User: Which surface of the target does this nanobody cover? The target is an SgcJ/EcaC family oxidoreductase from Bradyrhizobium.

Target: MSVSIAQAGPKEDAARLVERWSKAFADADLDGIVSLYAPEATMIGTFGKVVMTKPEQIRKYFEATILNSRPNTVALQSAETLLIDERTVVLAGFDTISGVMKDGQPYSSVGRVTFVIAKQGSDWKIVHLHRSPLPKT

Starting nanobody: QVQLVESGGGLVQAGGSLRLSCAASRSIRSIGRMGWYRQAPGKQRELVADIFIDGFIDYADSVKGRFTIARDNAKNTAYLQMNSLKPEDTAVYYCNALLDGRDRDDLWGQGTQVTVSS

This is the structural model for those sequences.
């Protein structure tokens, strides 16, 4: 899905939020990442055993994932968007998160990701993120 | 290659304390879980404690209240503080980590002996 100069709709606004998330992740901008989540957002990390329900849990999770590898990239290989209503979009797809760890070794993590993105006031926010690994082959 | 190196084992009197360390050579972000298993002679290997990157912690019932697990993301290291040690805690303690990426297989350390004398 391409973004145009013309008036954007909810699907395009949600896609832009995911692009902002990806850039903040790539730049290791912890405050920038966390700012994109709604205060009551929930999240399940790729190998997590907890549904994170508090901003400080989400912050600690990303602190652990972004401060030990640089540079980071997020490549969204495919994604589908579903418009629930004018204020709510689901984006689901596959991504590759890549980077270089502190010891110089590259890493790559392919996952299945679902964002639930909602308009809260004038701003779009992530209200839920679930990422899981691909099945083993 | 991810390497797990355990340290901190040894001989201690009952009621004493030991602190085990397990250092991983890769970023903790790449390791979803770090933890400890133990195996006493003639017994099956059992979970002692684990800690996940999202903050989930689990302890075996036999060590709850006596052992504490923690991880230091900056050092890619997990620690097991073992207090109020009992002779039945005598075992080889193995560090375990869940690898992110290629195979997502568990990685095991070589083990460190803990001996608690009465």
């Amino acid at each position: 899905m391409s973004v145009s100069i013309a008036q954007a709709g909810p699907k395009e606004d949600a896609a832009r939020l995911v692009e902002r998330w990806s850039k903040a992740f790539a730049d290791a901008d912890l405050d920038g990442i966390v700012s994109l989540y709604a205060p009551e957002a929930t999240m399940i990390g790729t190998f997590g055993k907890v549904v994170m329900t508090k901003p400080e849990q989400i912050r600690k999770y990303f602190e652990a994932t972004i401060l030990n590898s640089r540079p980071n990239t997020v490549a969204l290989q495919s994604a589908e968007t579903l418009l629930i209503d004018e204020r709510t979009v689901v984006l689901a797809g596959f991504d590759t998160i890549s980077g270089v760890m502190k010891d110089g070794q590259p890493y790559s993590s392919v996952g299945r990701v679902t964002f639930v993105i909602a308009k809260q006031g004038s701003d779009w926010k992530i209200v839920h993120l679930h990422r899981s690994p691909l099945p083993k082959t | 290659q991810v390497q797990l190196v355990e340290s901190g084992g040894g001989l201690v009197q009952a009621g004493g304390s030991l602190r085990l360390s397990c250092a991983a050579s890769r970023s903790i972000r790449s390791i979803g879980r770090m933890g400890w298993y133990r195996q006493a002679p003639g017994k099956q290997r059992e979970l002692v404690a684990d800690i996940f990157i999202d903050g989930f912690i689990d302890y075996a019932d036999s060590v709850k209240g006596r052992f504490t697990i923690a991880r230091d993301n900056a050092k890619n290291t997990a620690y097991l503080q073992m207090n109020s040690l009992k002779p039945e805690d005598t075992a080889v303690y193995y560090c375990n980590a869940l690898l992110d990426g290629r195979d997502r297989d568990d990685l095991w350390g070589q083990g460190t002996q803990v001996t608690v004398s009465s």

Reply: It covers the target's loop around Phe47 to Met52, a helix bearing Tyr61, Ala64 and Thr65, and a strand bearing Tyr107 and Ser109. Numbering runs sequentially along each chain, without an antibody scheme. All structures and outcomes here are computed predictions, not measurements.

User: What do Arg26Tyr, Leu98Tyr and Arg104Glu do to the starting nanobody?

Reply: This mutant comes out behind in the prediction. Binder Leu98 and Arg104 originally rest against target Phe47, and Arg104 also hydrogen-bonds to the target's Leu134 backbone. The mutant has no reliable placement, so disruption there is only an inference.

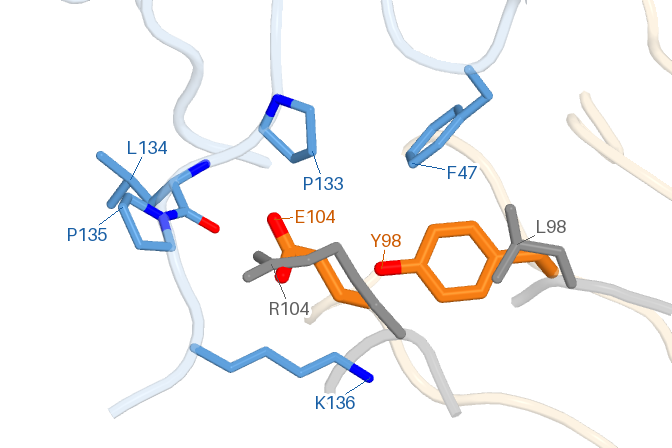
Arg104Glu and Leu98Tyr near target Phe47 and Pro133 to Lys136, with old side chains gray, new ones orange and target residues blue. Only one of the repeated predictions is pictured each time, with dashes for its possible hydrogen bonds; the text follows the consensus of the predictions, so the two can differ.

User: What about Ile53Trp with Asp54Phe?

Reply: The calculation strongly disfavors the pair. Binder Ile53 meets target Tyr61 and Ala64, while Asp54 hydrogen-bonds to the backbone of target Lys49 and Val50. The new contacts are uncertain, but two bulky rings may not fit here.

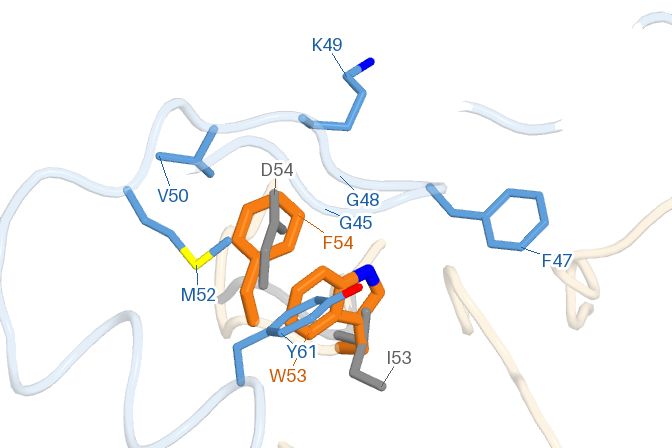
Asp54Phe and Ile53Trp overlaid on the earlier pose, near target Phe47 to Val50 and Tyr61.

User: And Phe56Trp?

Reply: It is expected to be a weaker binder. Binder Phe56 lies against target Lys49 and Val50. The larger indole may fit them poorly, though no dependable pose shows this.

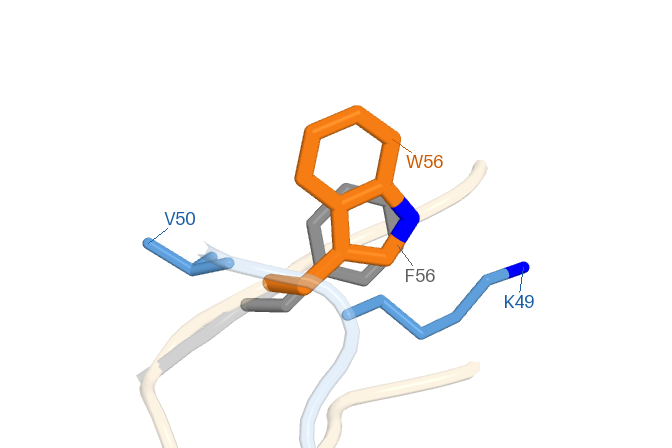
Phe56Trp beside target Lys49 and Val50.

User: How does Asp54Met fare alone?

Reply: It is predicted to be very damaging. Its geometry is unresolved, but methionine cannot match a carboxylate in accepting hydrogen bonds from backbone amides, which suggests that the bonds to target Lys49 and Val50 are an anchor.

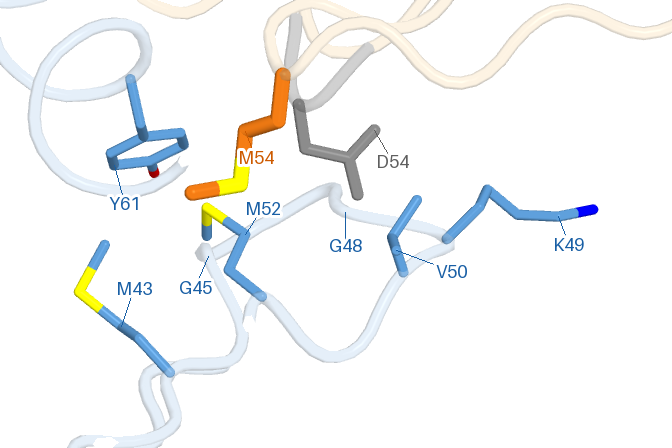
Asp54Met overlaid on the earlier pose, among target Gly48 to Val50, Met52 and Tyr61.

User: What about Arg26Pro with Arg104Lys?

Reply: The calculation disfavors this mutant and cannot place it with confidence. Binder Arg26 only grazes target Asp103, whereas Arg104 meets target Phe47, Pro133 and Lys136. Lysine keeps the charge without the flat guanidinium, and proline restricts the backbone; either could matter.

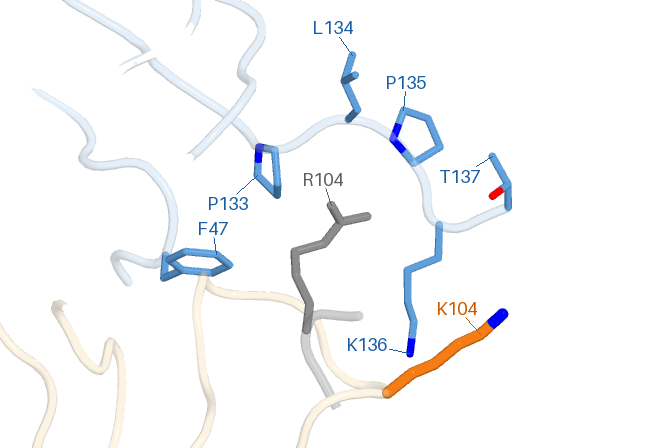
Arg104Lys overlaid on the earlier pose, near target Phe47 and Pro133 to Thr137.

User: And Arg29Val with Asp54Met?

Reply: They come out far behind in the prediction, with no settled pose. Valine cannot reproduce binder Arg29's reach to the target's Thr65 backbone and Tyr107. Yet Asp54Met alone is very damaging, so valine's share is unknown.

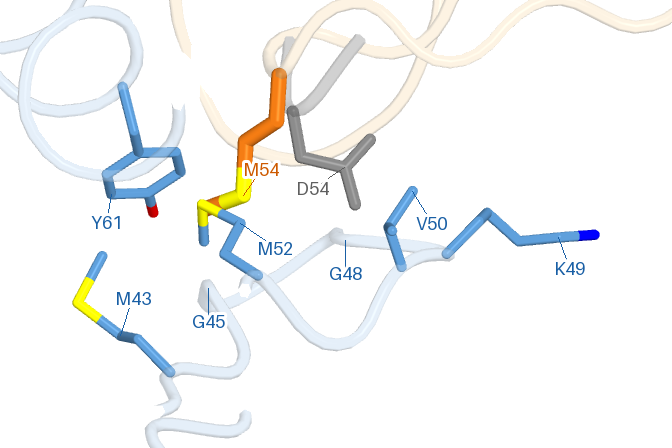
Asp54Met from this pair, overlaid on the earlier pose near target Lys49, Val50 and Tyr61.

User: What follows from Arg26Gln, Ser30Ala and Asp103Phe?

Reply: A much weaker binder is expected. Beforehand, binder Arg26 and Ser30 hardly engage the target, and binder Asp103 bonds to target Lys136 through its backbone. With the mutant's placement uncertain, these contacts do not explain the loss.

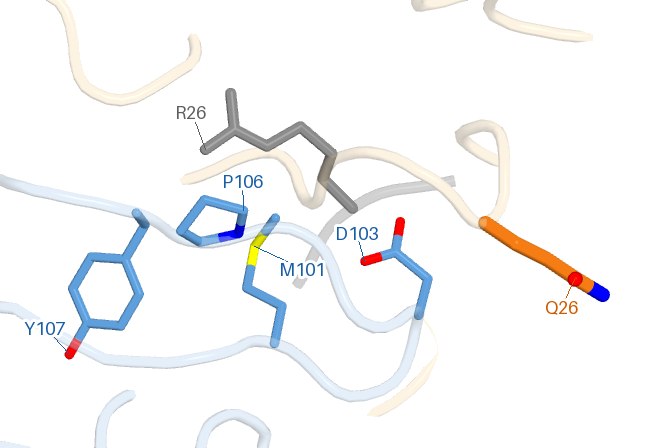
Arg26Gln overlaid on the earlier pose, near target Met101, Asp103, Pro106 and Tyr107.

User: How about Arg29Gln, Ser30Tyr and Leu98Trp?

Reply: Together they are predicted to be damaging. Glutamine might lose arginine's bond to target Thr65, and tryptophan might crowd target Phe47, but there is no trustworthy pose to check against.

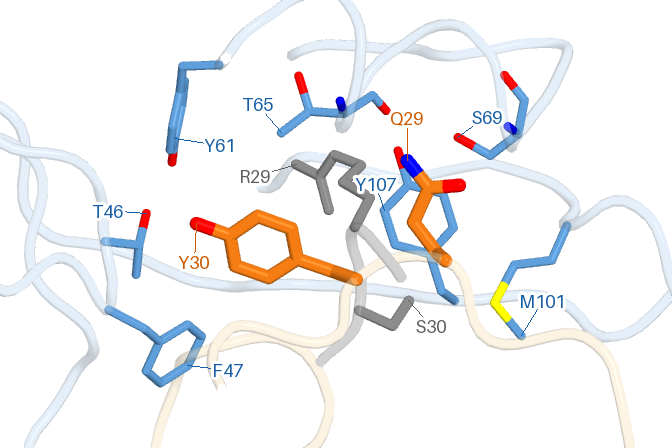
Arg29Gln and Ser30Tyr overlaid on the earlier pose, near target Phe47, Thr65 and Tyr107.

User: And Phe56Asp?

Reply: The calculation disfavors it and leaves its contacts unclear. An acid could in principle pair with target Lys49, but it gives up the ring that covers that lysine and Val50, which probably matters more.

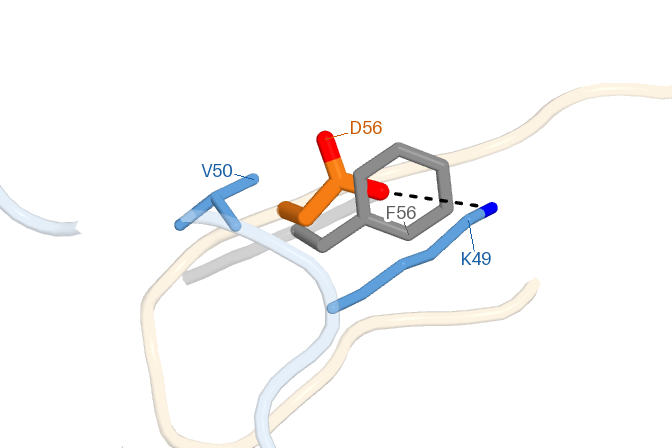
Phe56Asp beside target Lys49 and Val50.

User: What about Arg29Met, Phe56Val and Leu98Ile?

Reply: This mutant falls behind in the prediction and lacks a reliable pose. It removes the guanidinium near target Thr65 and the ring against target Val50, and reshapes the side chain by target Phe47. The effects cannot be separated.

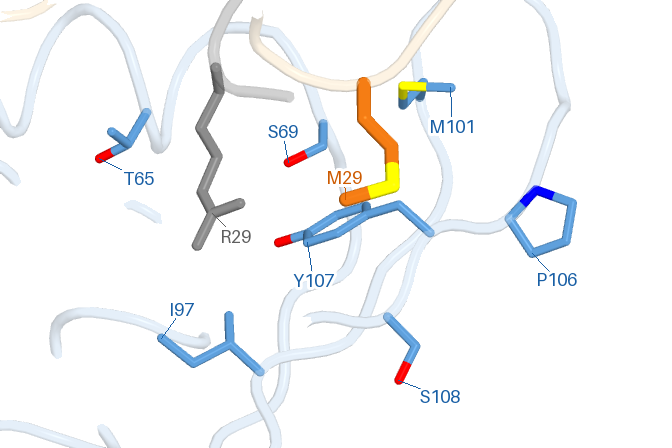
Arg29Met overlaid on the earlier pose, near target Thr65, Met101 and Tyr107.

User: And Gly32Ser with Leu98Tyr?

Reply: The pair is strongly disfavored by the calculation, so the starting nanobody remains the working design. Binder Gly32 skims target Phe47, and Leu98 leans on it. Enlarging both may crowd that ring, though the new arrangement is uncertain.

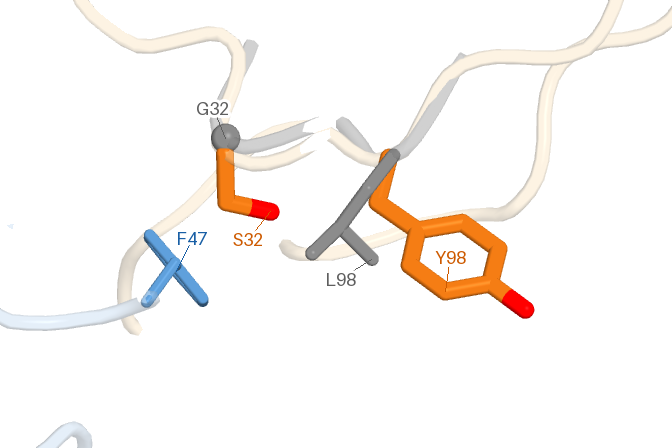
Gly32Ser and Leu98Tyr overlaid on the earlier pose, beside target Phe47.

User: How about Ile28Val with Phe56Tyr?

Reply: This mutant comes out ahead in the prediction and becomes the working design. Tyr56 keeps the contact with target Lys49 and Val50, Val28 only brushes target Asn68 and Met101, and binder Arg29 gains a hydrogen bond to target Tyr107. Keeping a six-membered ring seems to suit the loop, but neither replacement can be credited alone.

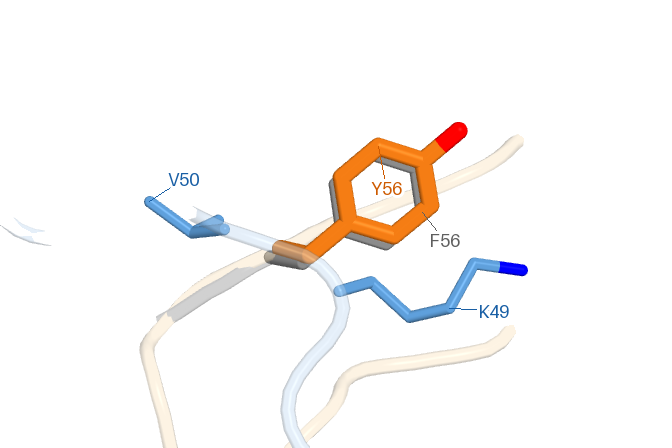
Phe56Tyr beside target Lys49 and Val50.

User: What do Ser30Phe, Asp103Asn and Arg104Tyr do?

Reply: They are predicted to be advantageous, and all join the working design. Where binder Ser30 grazed target Ala64, Phe30 settles against target Phe47 and Thr65. Binder Asn103 and Tyr104 make no lasting contact, giving up those with target Lys136 and Phe47 respectively. The new ring at 30 plausibly outweighs these losses, though no mutant isolates it.

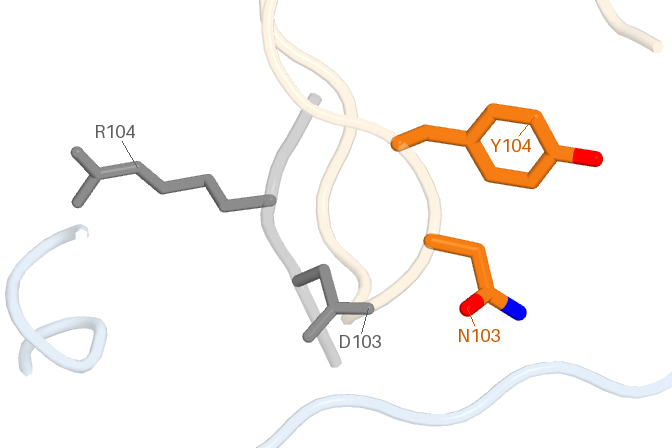
Arg104Tyr and Asp103Asn, with the old binder overlaid on the new pose and no target residue close enough to draw.

User: And Leu98Gly with Asp105Asn?

Reply: This is expected to be a much weaker binder than the working design, which stays unchanged. Glycine loses the contact with target Phe47, and neutral asparagine loses the salt bridge to target Lys136. Hydrogen bonds from binder Arg29 to target Thr65 and binder Asp100 to target Ser109 also vanish, suggesting wider loosening.

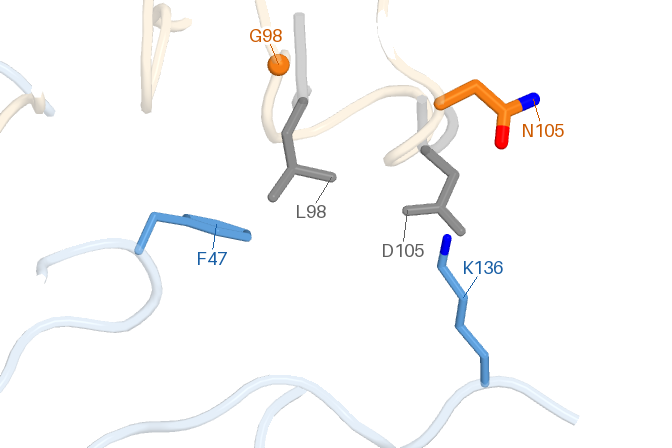
Asp105Asn and Leu98Gly near target Phe47 and Lys136.

User: What about Asp100Val?

Reply: The calculation favors it, and it enters the working design. Valine gives up the hydrogen bond to target Ser109 but stays against target Phe47, whose ring probably prefers a nonpolar neighbor. Binder Arg29, Ile53 and Asp54 also pick up contacts with target Met101, Phe47 and Tyr61 respectively.

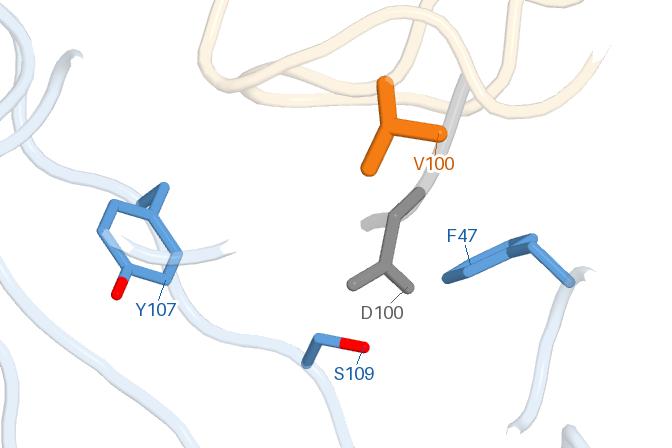
Asp100Val near target Phe47, Tyr107 and Ser109.

User: Which design is best overall?

Reply: The one carrying Ile28Val, Ser30Phe, Phe56Tyr, Asp100Val, Asp103Asn and Arg104Tyr: QVQLVESGGGLVQAGGSLRLSCAASRSVRFIGRMGWYRQAPGKQRELVADIFIDGYIDYADSVKGRFTIARDNAKNTAYLQMNSLKPEDTAVYYCNALLVGRNYDDLWGQGTQVTVSS

It comes out far ahead of the start in the prediction, with moderate confidence in its interface. In this model, binder Tyr104 does reach target Phe47 and hydrogen-bonds to target Ser109.

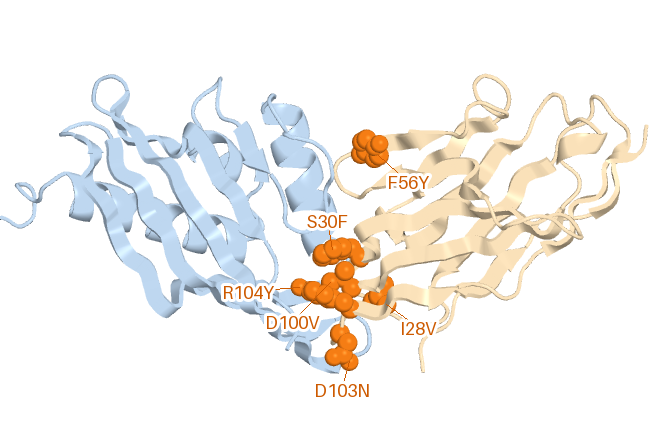
The whole final complex, with the target pale blue, the binder pale orange and side chains that differ from the start as orange spheres.

User: So what does this target want from a binder?

Reply: The predictions favor nonpolar and aromatic side chains around target Phe47, supplied by binder Phe30, Ile53, Leu98, Val100 and Tyr104. At target Lys49 and Val50, they favor binder Asp54 bonding to the backbone, with tyrosine or phenylalanine at 56 alongside. Binder Arg29 spans target Thr65, Met101 and Tyr107, although it is never replaced alone.

Single replacements argue against methionine at binder position 54 and tryptophan or aspartate at 56, and for valine over aspartate at 100. Combined replacements suggest, less firmly, avoiding loss of Arg29, enlargement of Gly32 or Ile53, reshaping of Leu98 and removal of Asp105's charge.